The starting design is an antibody Fv modelled against the helical face of a SaV-like protein from an uncultured Caudovirales phage.

Target sequence: MAVENFIIQLYKESVNAMSGTEWMWPESWDLDRKINFLQEALSYGEKHELYEQCGIIRDVKQKIETQK

Starting design: VH: QVQLVQSGGEVKKPGASVKVSCKASGYTYKYILFSWVRQAPGQGLEWMGWIVPNADVANYEQKFQGRVTMTTDTSTGTAYMELRSLTSDDTAVYYCARGVILDPFFWFDYDRMVWGQGTTVTVSS VL: DIQLTQSPDSLAVSLGERATINCKSSQSLFDSFIGENLLAWYQQKPGQPPKLLIYWASTRKSGVPDRFSGSGSGTDFTLTISSLQAEDVAVYYCQQHDLSSSTFGGGTKVDIK

Numbering runs sequentially along each chain. Heavy-chain CDR-H1 and CDR-H2 cover target Val3, Phe6, Leu10 and Glu13, with light-chain Leu99 alongside on target Ile7. CDR-H3 reaches toward target Met18, Trp23 and Phe37, while CDR-L1 lies along the target helix carrying Arg33, Asn36 and Glu40. All structures and binding changes here are computed predictions, not measurements.

The first mutant, heavy-chain Asp103→Phe/Pro104→Leu in CDR-H3, ranks level with the starting design. Asp103 only grazes target Ser14, whereas phenylalanine rests against target Ser14 and Trp23. Leu104 gives up the proline's contact with that tryptophan, reaching target Tyr11 and Phe37 and forming a backbone hydrogen bond to Ser14. The added hydrophobic contact brings no net gain, and the starting design remains the current lead.

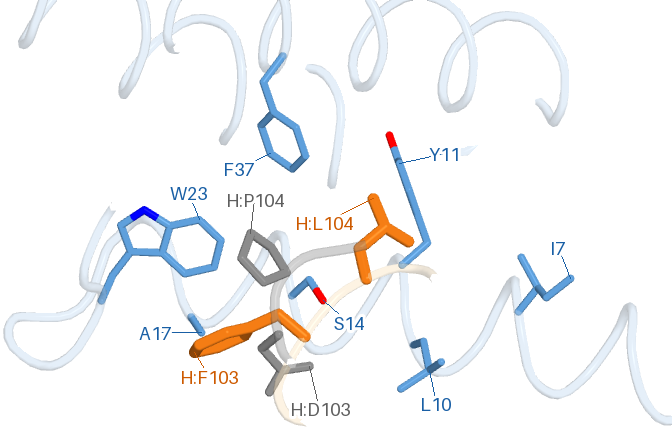
Heavy-chain Asp103→Phe/Pro104→Leu near target Tyr11, Ser14, Trp23 and Phe37, with old side chains gray, new ones orange and target residues blue. In every panel, a dashed line is a polar contact in that particular model; the discussion ignores those that don't recur across predictions.

With light-chain Ile34→Phe/Gly35→Trp in CDR-L1, computed binding holds steady. Phe34 keeps the backbone hydrogen bond to target Arg33 and adds packing on target Phe37. Trp35 lies against target Arg33 and Asn36, where glycine hardly made contact. This edge of the interface seems to accept large rings without rewarding them, and neither is kept.

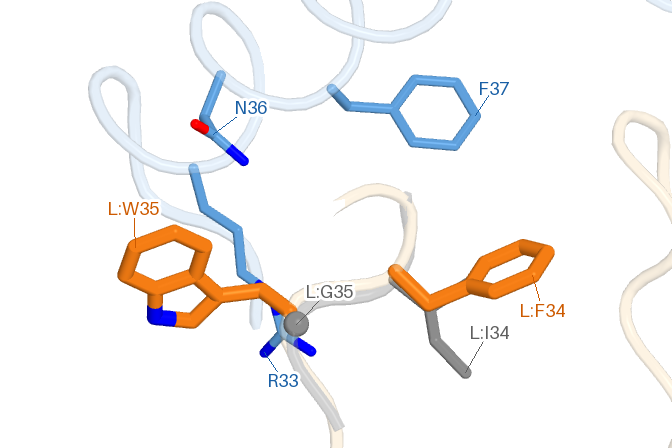
Light-chain Ile34→Phe/Gly35→Trp beside target Arg33, Asn36 and Phe37.

Light-chain Gly35→Ala also leaves predicted affinity about the same. The glycine's faint contact with target Arg33 disappears, and alanine finds no stable partner. Taken with the tryptophan mutant, this suggests that side-chain size matters little here. Glycine stays.

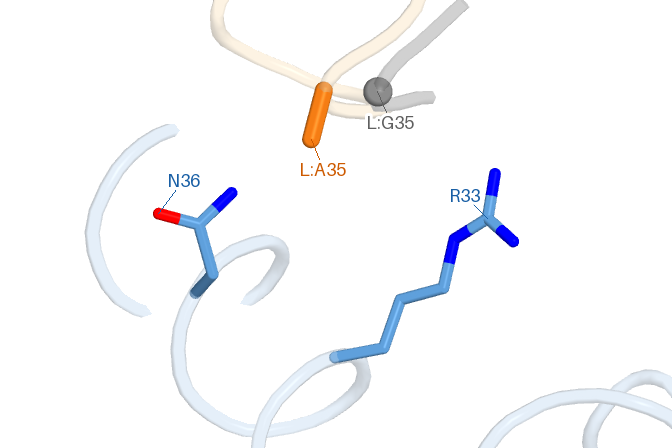
Light-chain Gly35→Ala with target Arg33 and Asn36.

Light-chain Phe33→Met scores above the starting design and becomes the current lead. In CDR-L1, the phenylalanine packs against target Phe37, Glu40 and Ala41. Methionine retains Phe37 and Glu40 but trades Ala41 for Tyr44, one helical turn further along. A flexible, sulfur-containing side chain plausibly fits between these target aromatics more comfortably than a rigid ring does.

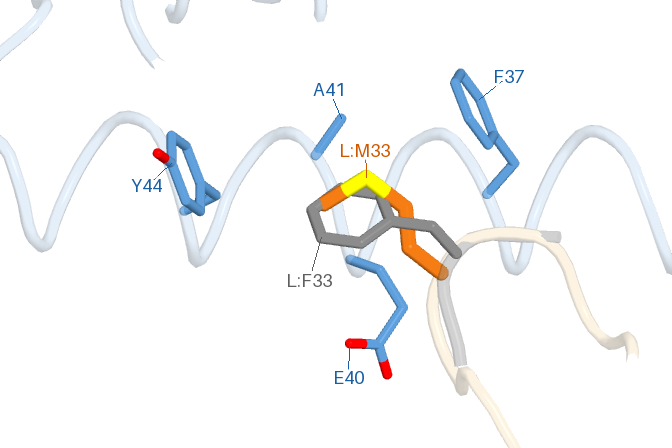
Light-chain Phe33→Met among target Phe37, Glu40, Ala41 and Tyr44.

Heavy-chain Tyr31→Ser/Phe106→Tyr is predicted to destabilize the complex. Tyr31 in CDR-H1 covers target Phe6, Leu10 and Glu13 and hydrogen-bonds to Gln9 and Glu13, while Phe106 in CDR-H3 lies on target Leu10 and Ser14. Neither replacement holds a steady contact. The pose shifts, and CDR-H2 loses contacts with target Val3 and Phe6 while gaining others with Glu13. Removing a ring at one site or adding a hydroxyl at the other could be responsible, and both mutations are dropped.

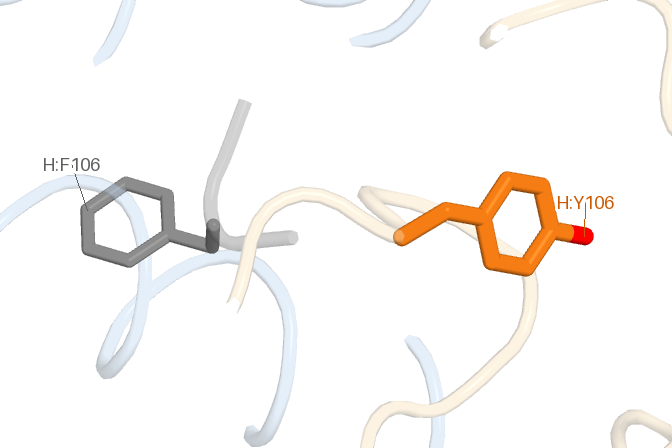
Heavy-chain Phe106→Tyr, with the old binder laid onto the new pose and no target residue near enough to draw.

Combining heavy-chain Asp103→Leu with light-chain Ser32→Arg increases predicted affinity. Leu103 packs on target Glu13, where aspartate had no lasting contact. Arg32 preserves the backbone hydrogen bond to target Asn36 and replaces the serine's hydrogen bond to target Glu40 with packing. Heavy-chain Phe105 also gains target Trp29. Both mutations make the binder less negative near a target glutamate, which may help, although the earlier mutant with Phe103 removed the same aspartate without a net gain. Their contributions cannot be separated, and both join Met33 in the current lead.

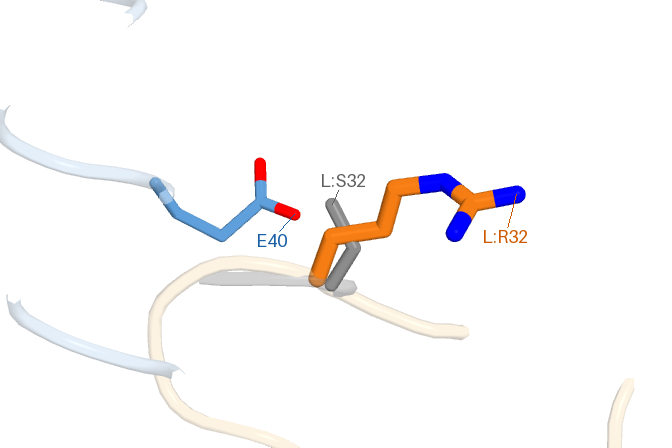
Light-chain Ser32→Arg next to target Glu40.

Light-chain Ser100→Tyr in CDR-L3 ranks alongside the current lead. Serine merely brushes target Ile7, while tyrosine packs on target Val3 and Ile7 and hydrogen-bonds to Glu4. Nearby, heavy-chain Val57 moves from target Met1 to Ala2. The new contacts look chemically sensible and do not explain the flat result. Serine is retained.

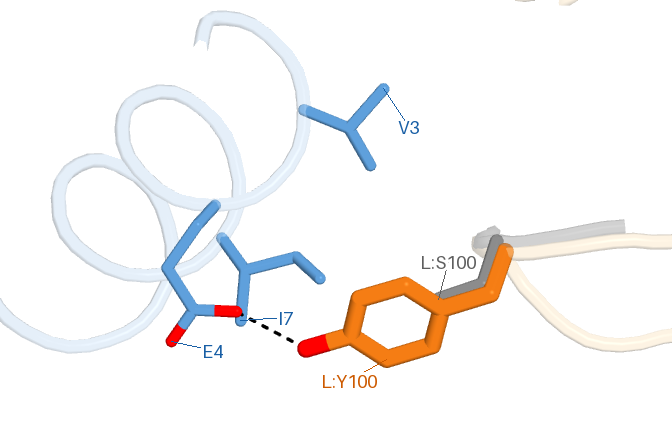
Light-chain Ser100→Tyr with target Val3, Glu4 and Ile7.

Computed binding goes down with heavy-chain Pro104→Leu/Phe105→Ala. Phe105 sits in a hydrophobic cluster of target Met18, Trp23, Trp25, Pro26, Trp29 and Phe37, and Ala105 touches only target Leu10. Leu104 keeps the backbone hydrogen bond to target Ser14 and the contact with Trp23, adding Phe37 but losing its packing on Ser14 and Met18. Because Leu104 was tolerated in an earlier pairing, the missing ring is the likelier cause. The current lead stands.

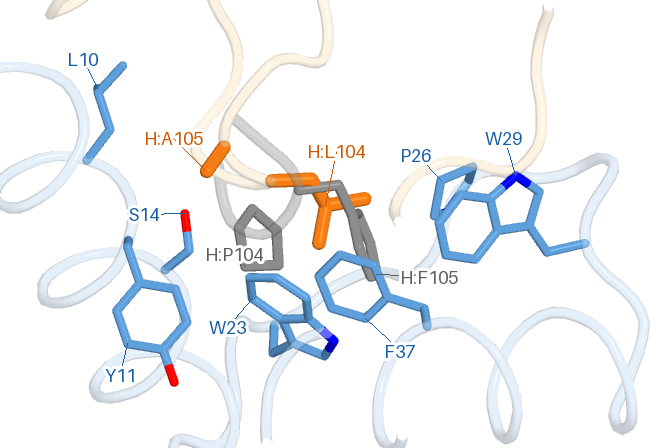
Heavy-chain Pro104→Leu/Phe105→Ala near target Leu10, Ser14, Trp23, Trp29 and Phe37, with the old binder laid onto the new pose.

Light-chain Lys61→Ala makes no appreciable difference to predicted affinity. Neither residue at this CDR-L2 position has a steady contact with the target, so the positive charge probably contributes little from there. The mutation is not carried forward.

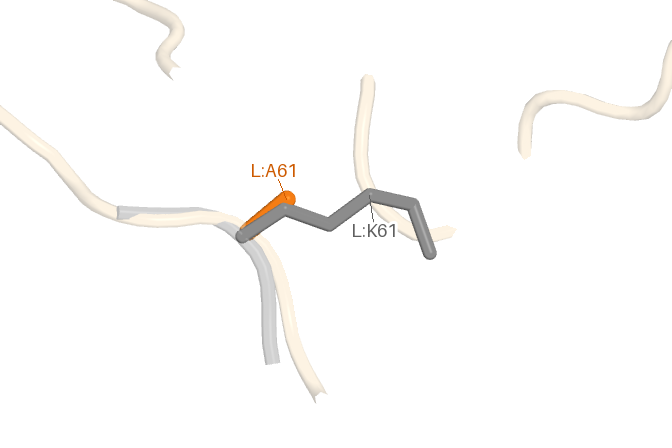
Light-chain Lys61→Ala, with no target residue close enough to show.

Heavy-chain Trp50→Val ranks worse than the current lead. The CDR-H2 tryptophan rests on target Val3, which the shorter valine no longer reaches. The losses spread: heavy-chain Tyr31 and Ala55 come off target Phe6, and Tyr31 loses its hydrogen bond to target Gln9, although light-chain Ser100 picks up Phe6. The large indole appears to help seat the target helix against neighboring loops, and it stays.

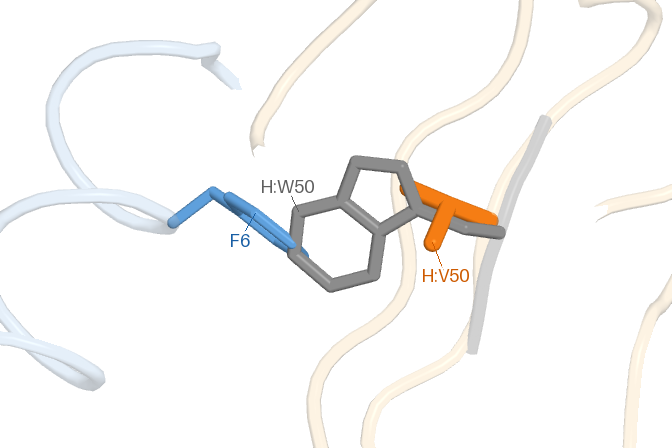
Heavy-chain Trp50→Val near target Phe6, with the old binder laid onto the new pose.

For heavy-chain Ala58→Leu/light-chain Leu99→Trp, computed binding is essentially unchanged. Position 58 in CDR-H2 only skims target Val3 with either side chain. In CDR-L3, Trp99 extends the leucine's contact with target Ile7 to Phe6 and Leu10, and heavy-chain Asp56 gains a backbone hydrogen bond with target Met1. There is apparently room for a larger hydrophobic residue at 99, but the pair offers no advantage and is set aside.

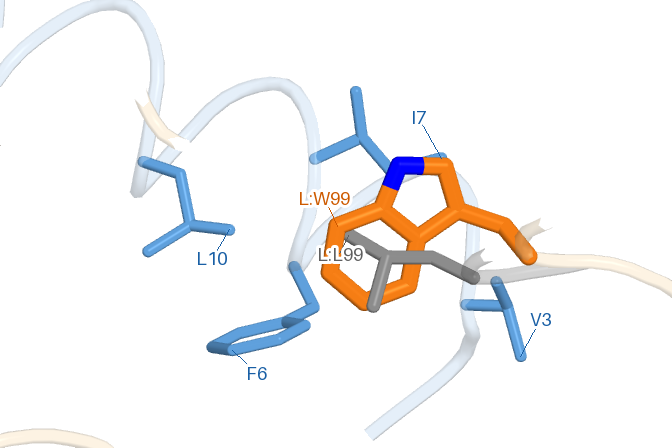
Light-chain Leu99→Trp against target Val3, Phe6, Ile7 and Leu10.

Light-chain His97→Phe is predicted to stabilize the complex and is added to the current lead. Neither side chain at this CDR-L3 position makes steady contact with the target. Elsewhere, heavy-chain Val57 exchanges target Met1 for Ala2, and heavy-chain Tyr31 loses its hydrogen bond to target Gln9. These shifts do not account for the gain. A nonpolar ring might support the binding loops better from within the antibody, but that is conjecture.

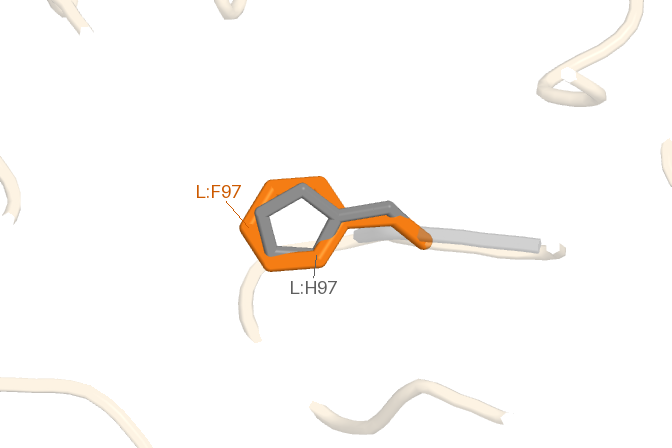
Light-chain His97→Phe, with no target residue within drawing range.

Heavy-chain Phe105→Ala/light-chain Ser100→Tyr scores below the current lead and is discarded. Ala105 still touches target Trp29 and Phe37 but loses Trp23, Trp25 and Pro26. Tyr100 again packs on target Val3 and Ile7 and hydrogen-bonds to Glu4, and heavy-chain Tyr31 regains its bond to target Gln9. Tyr100 alone was neutral on an earlier lead, and both mutants carrying Ala105 fall behind. The likely reason is that a methyl group cannot fill the target's aromatic pocket.

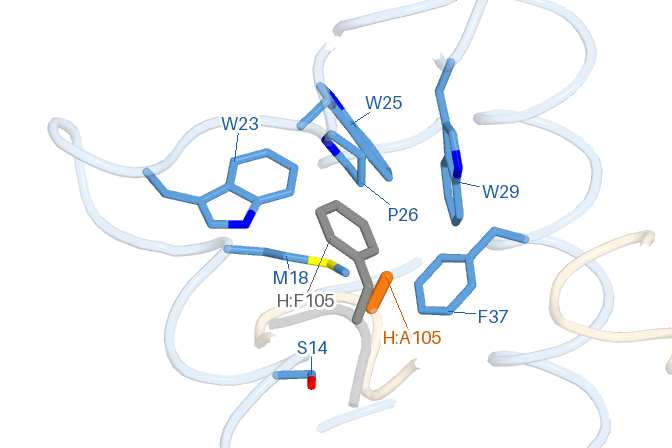
Heavy-chain Phe105→Ala amid target Met18, Trp23, Trp25, Pro26, Trp29 and Phe37.

With light-chain Leu99→Val, predicted affinity decreases sharply. Valine still packs on target Ile7, and the contact that disappears is between heavy-chain Pro104 and target Met18, which hardly explains so large a drop. Since tryptophan was tolerated here in a double mutant, the position may need more reach than valine offers, or may suit a β-branched residue poorly. Leucine remains.

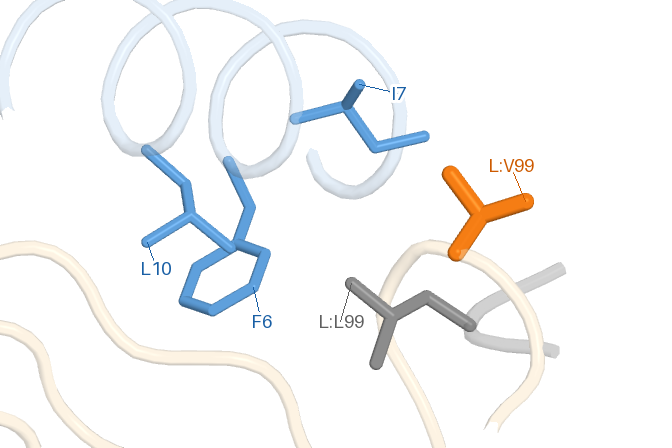
Light-chain Leu99→Val facing target Phe6, Ile7 and Leu10.

Heavy-chain Tyr31→Gly ranks far worse than the current lead. The tyrosine's packing on target Phe6, Leu10 and Glu13 and its hydrogen bond to Glu13 give way to a glancing contact with that glutamate. The pose shifts, breaking the salt bridge from heavy-chain Lys30 to target Glu13 and pulling heavy-chain Trp50 and Ala55 off target Val3 and Phe6. New contacts, including heavy-chain Leu33 on target Phe6, do not compensate. Together with the shift in the Ser31 double mutant, this points to Tyr31 as an anchor for the pose, and it is retained.

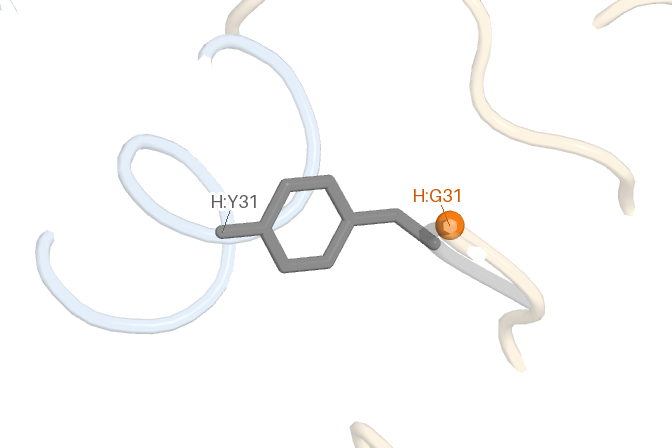
Heavy-chain Tyr31→Gly, with the old binder laid onto the new pose and no target residue close enough to draw.

Heavy-chain Phe108→Leu/light-chain Ser100→Tyr scores on a par with the current lead. Position 108 in CDR-H3 has no steady target contact before or after, though neighboring Trp107 loses target Pro26. Tyr100 covers target Val3 and Ile7, this time without the hydrogen bond to Glu4. Once more the extra packing brings no net benefit, and neither mutation is adopted.

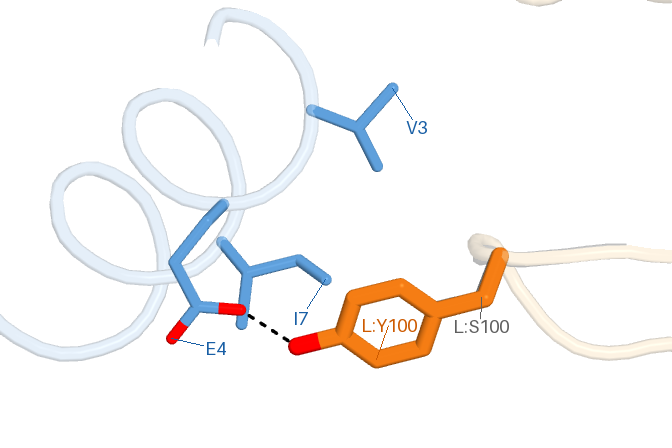
Light-chain Ser100→Tyr beside target Val3, Glu4 and Ile7.

The best design overall carries heavy-chain Asp103→Leu and light-chain Ser32→Arg/Phe33→Met/His97→Phe. It ranks far above the starting design, with moderate confidence in the predicted interface. In this model, light-chain Arg32 also forms a salt bridge with target Glu40.

Final design: VH: QVQLVQSGGEVKKPGASVKVSCKASGYTYKYILFSWVRQAPGQGLEWMGWIVPNADVANYEQKFQGRVTMTTDTSTGTAYMELRSLTSDDTAVYYCARGVILLPFFWFDYDRMVWGQGTTVTVSS VL: DIQLTQSPDSLAVSLGERATINCKSSQSLFDRMIGENLLAWYQQKPGQPPKLLIYWASTRKSGVPDRFSGSGSGTDFTLTISSLQAEDVAVYYCQQFDLSSSTFGGGTKVDIK

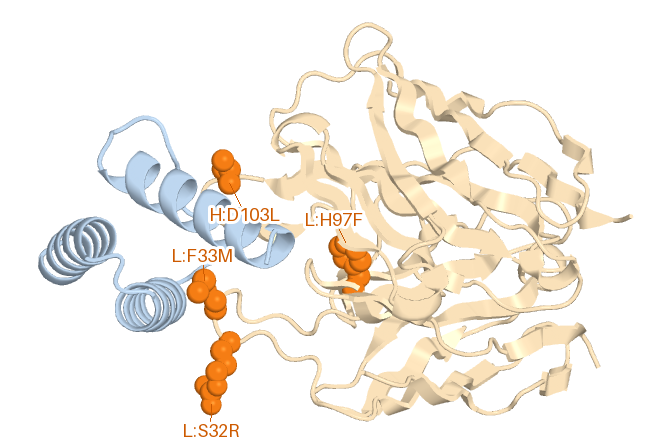
The whole final complex, with the target pale blue, the binder pale orange and the side chains that differ from the start as orange spheres.

For this target, the predictions favor substantial side chains over the hydrophobic stripe of Val3, Phe6, Ile7 and Leu10. Heavy-chain Tyr31 supplies a ring and a hydrogen bond to target Glu13, heavy-chain Trp50 supplies bulk, and light-chain position 99 needs leucine or possibly something larger. The target pocket of Trp23, Trp25, Pro26, Trp29 and Phe37 appears to want a large hydrophobic residue such as heavy-chain Phe105.

Between target Phe37 and Tyr44, the predictions prefer flexible light-chain Met33 to phenylalanine. Nonpolar heavy-chain Leu103 by target Glu13 and positive light-chain Arg32 by target Glu40 are favored as a pair, and light-chain Phe97 helps without touching the target. The modelled interface also includes salt bridges from heavy-chain Lys30 to target Glu13 and from light-chain Glu36 to target Arg33, though neither binder residue is varied here.

The predictions argue against shrinking heavy-chain Tyr31, Trp50 or Phe105, or light-chain Leu99. They also give little reason to add aromatic bulk at light-chain positions 34, 35 or 100, where more contact does not raise computed binding.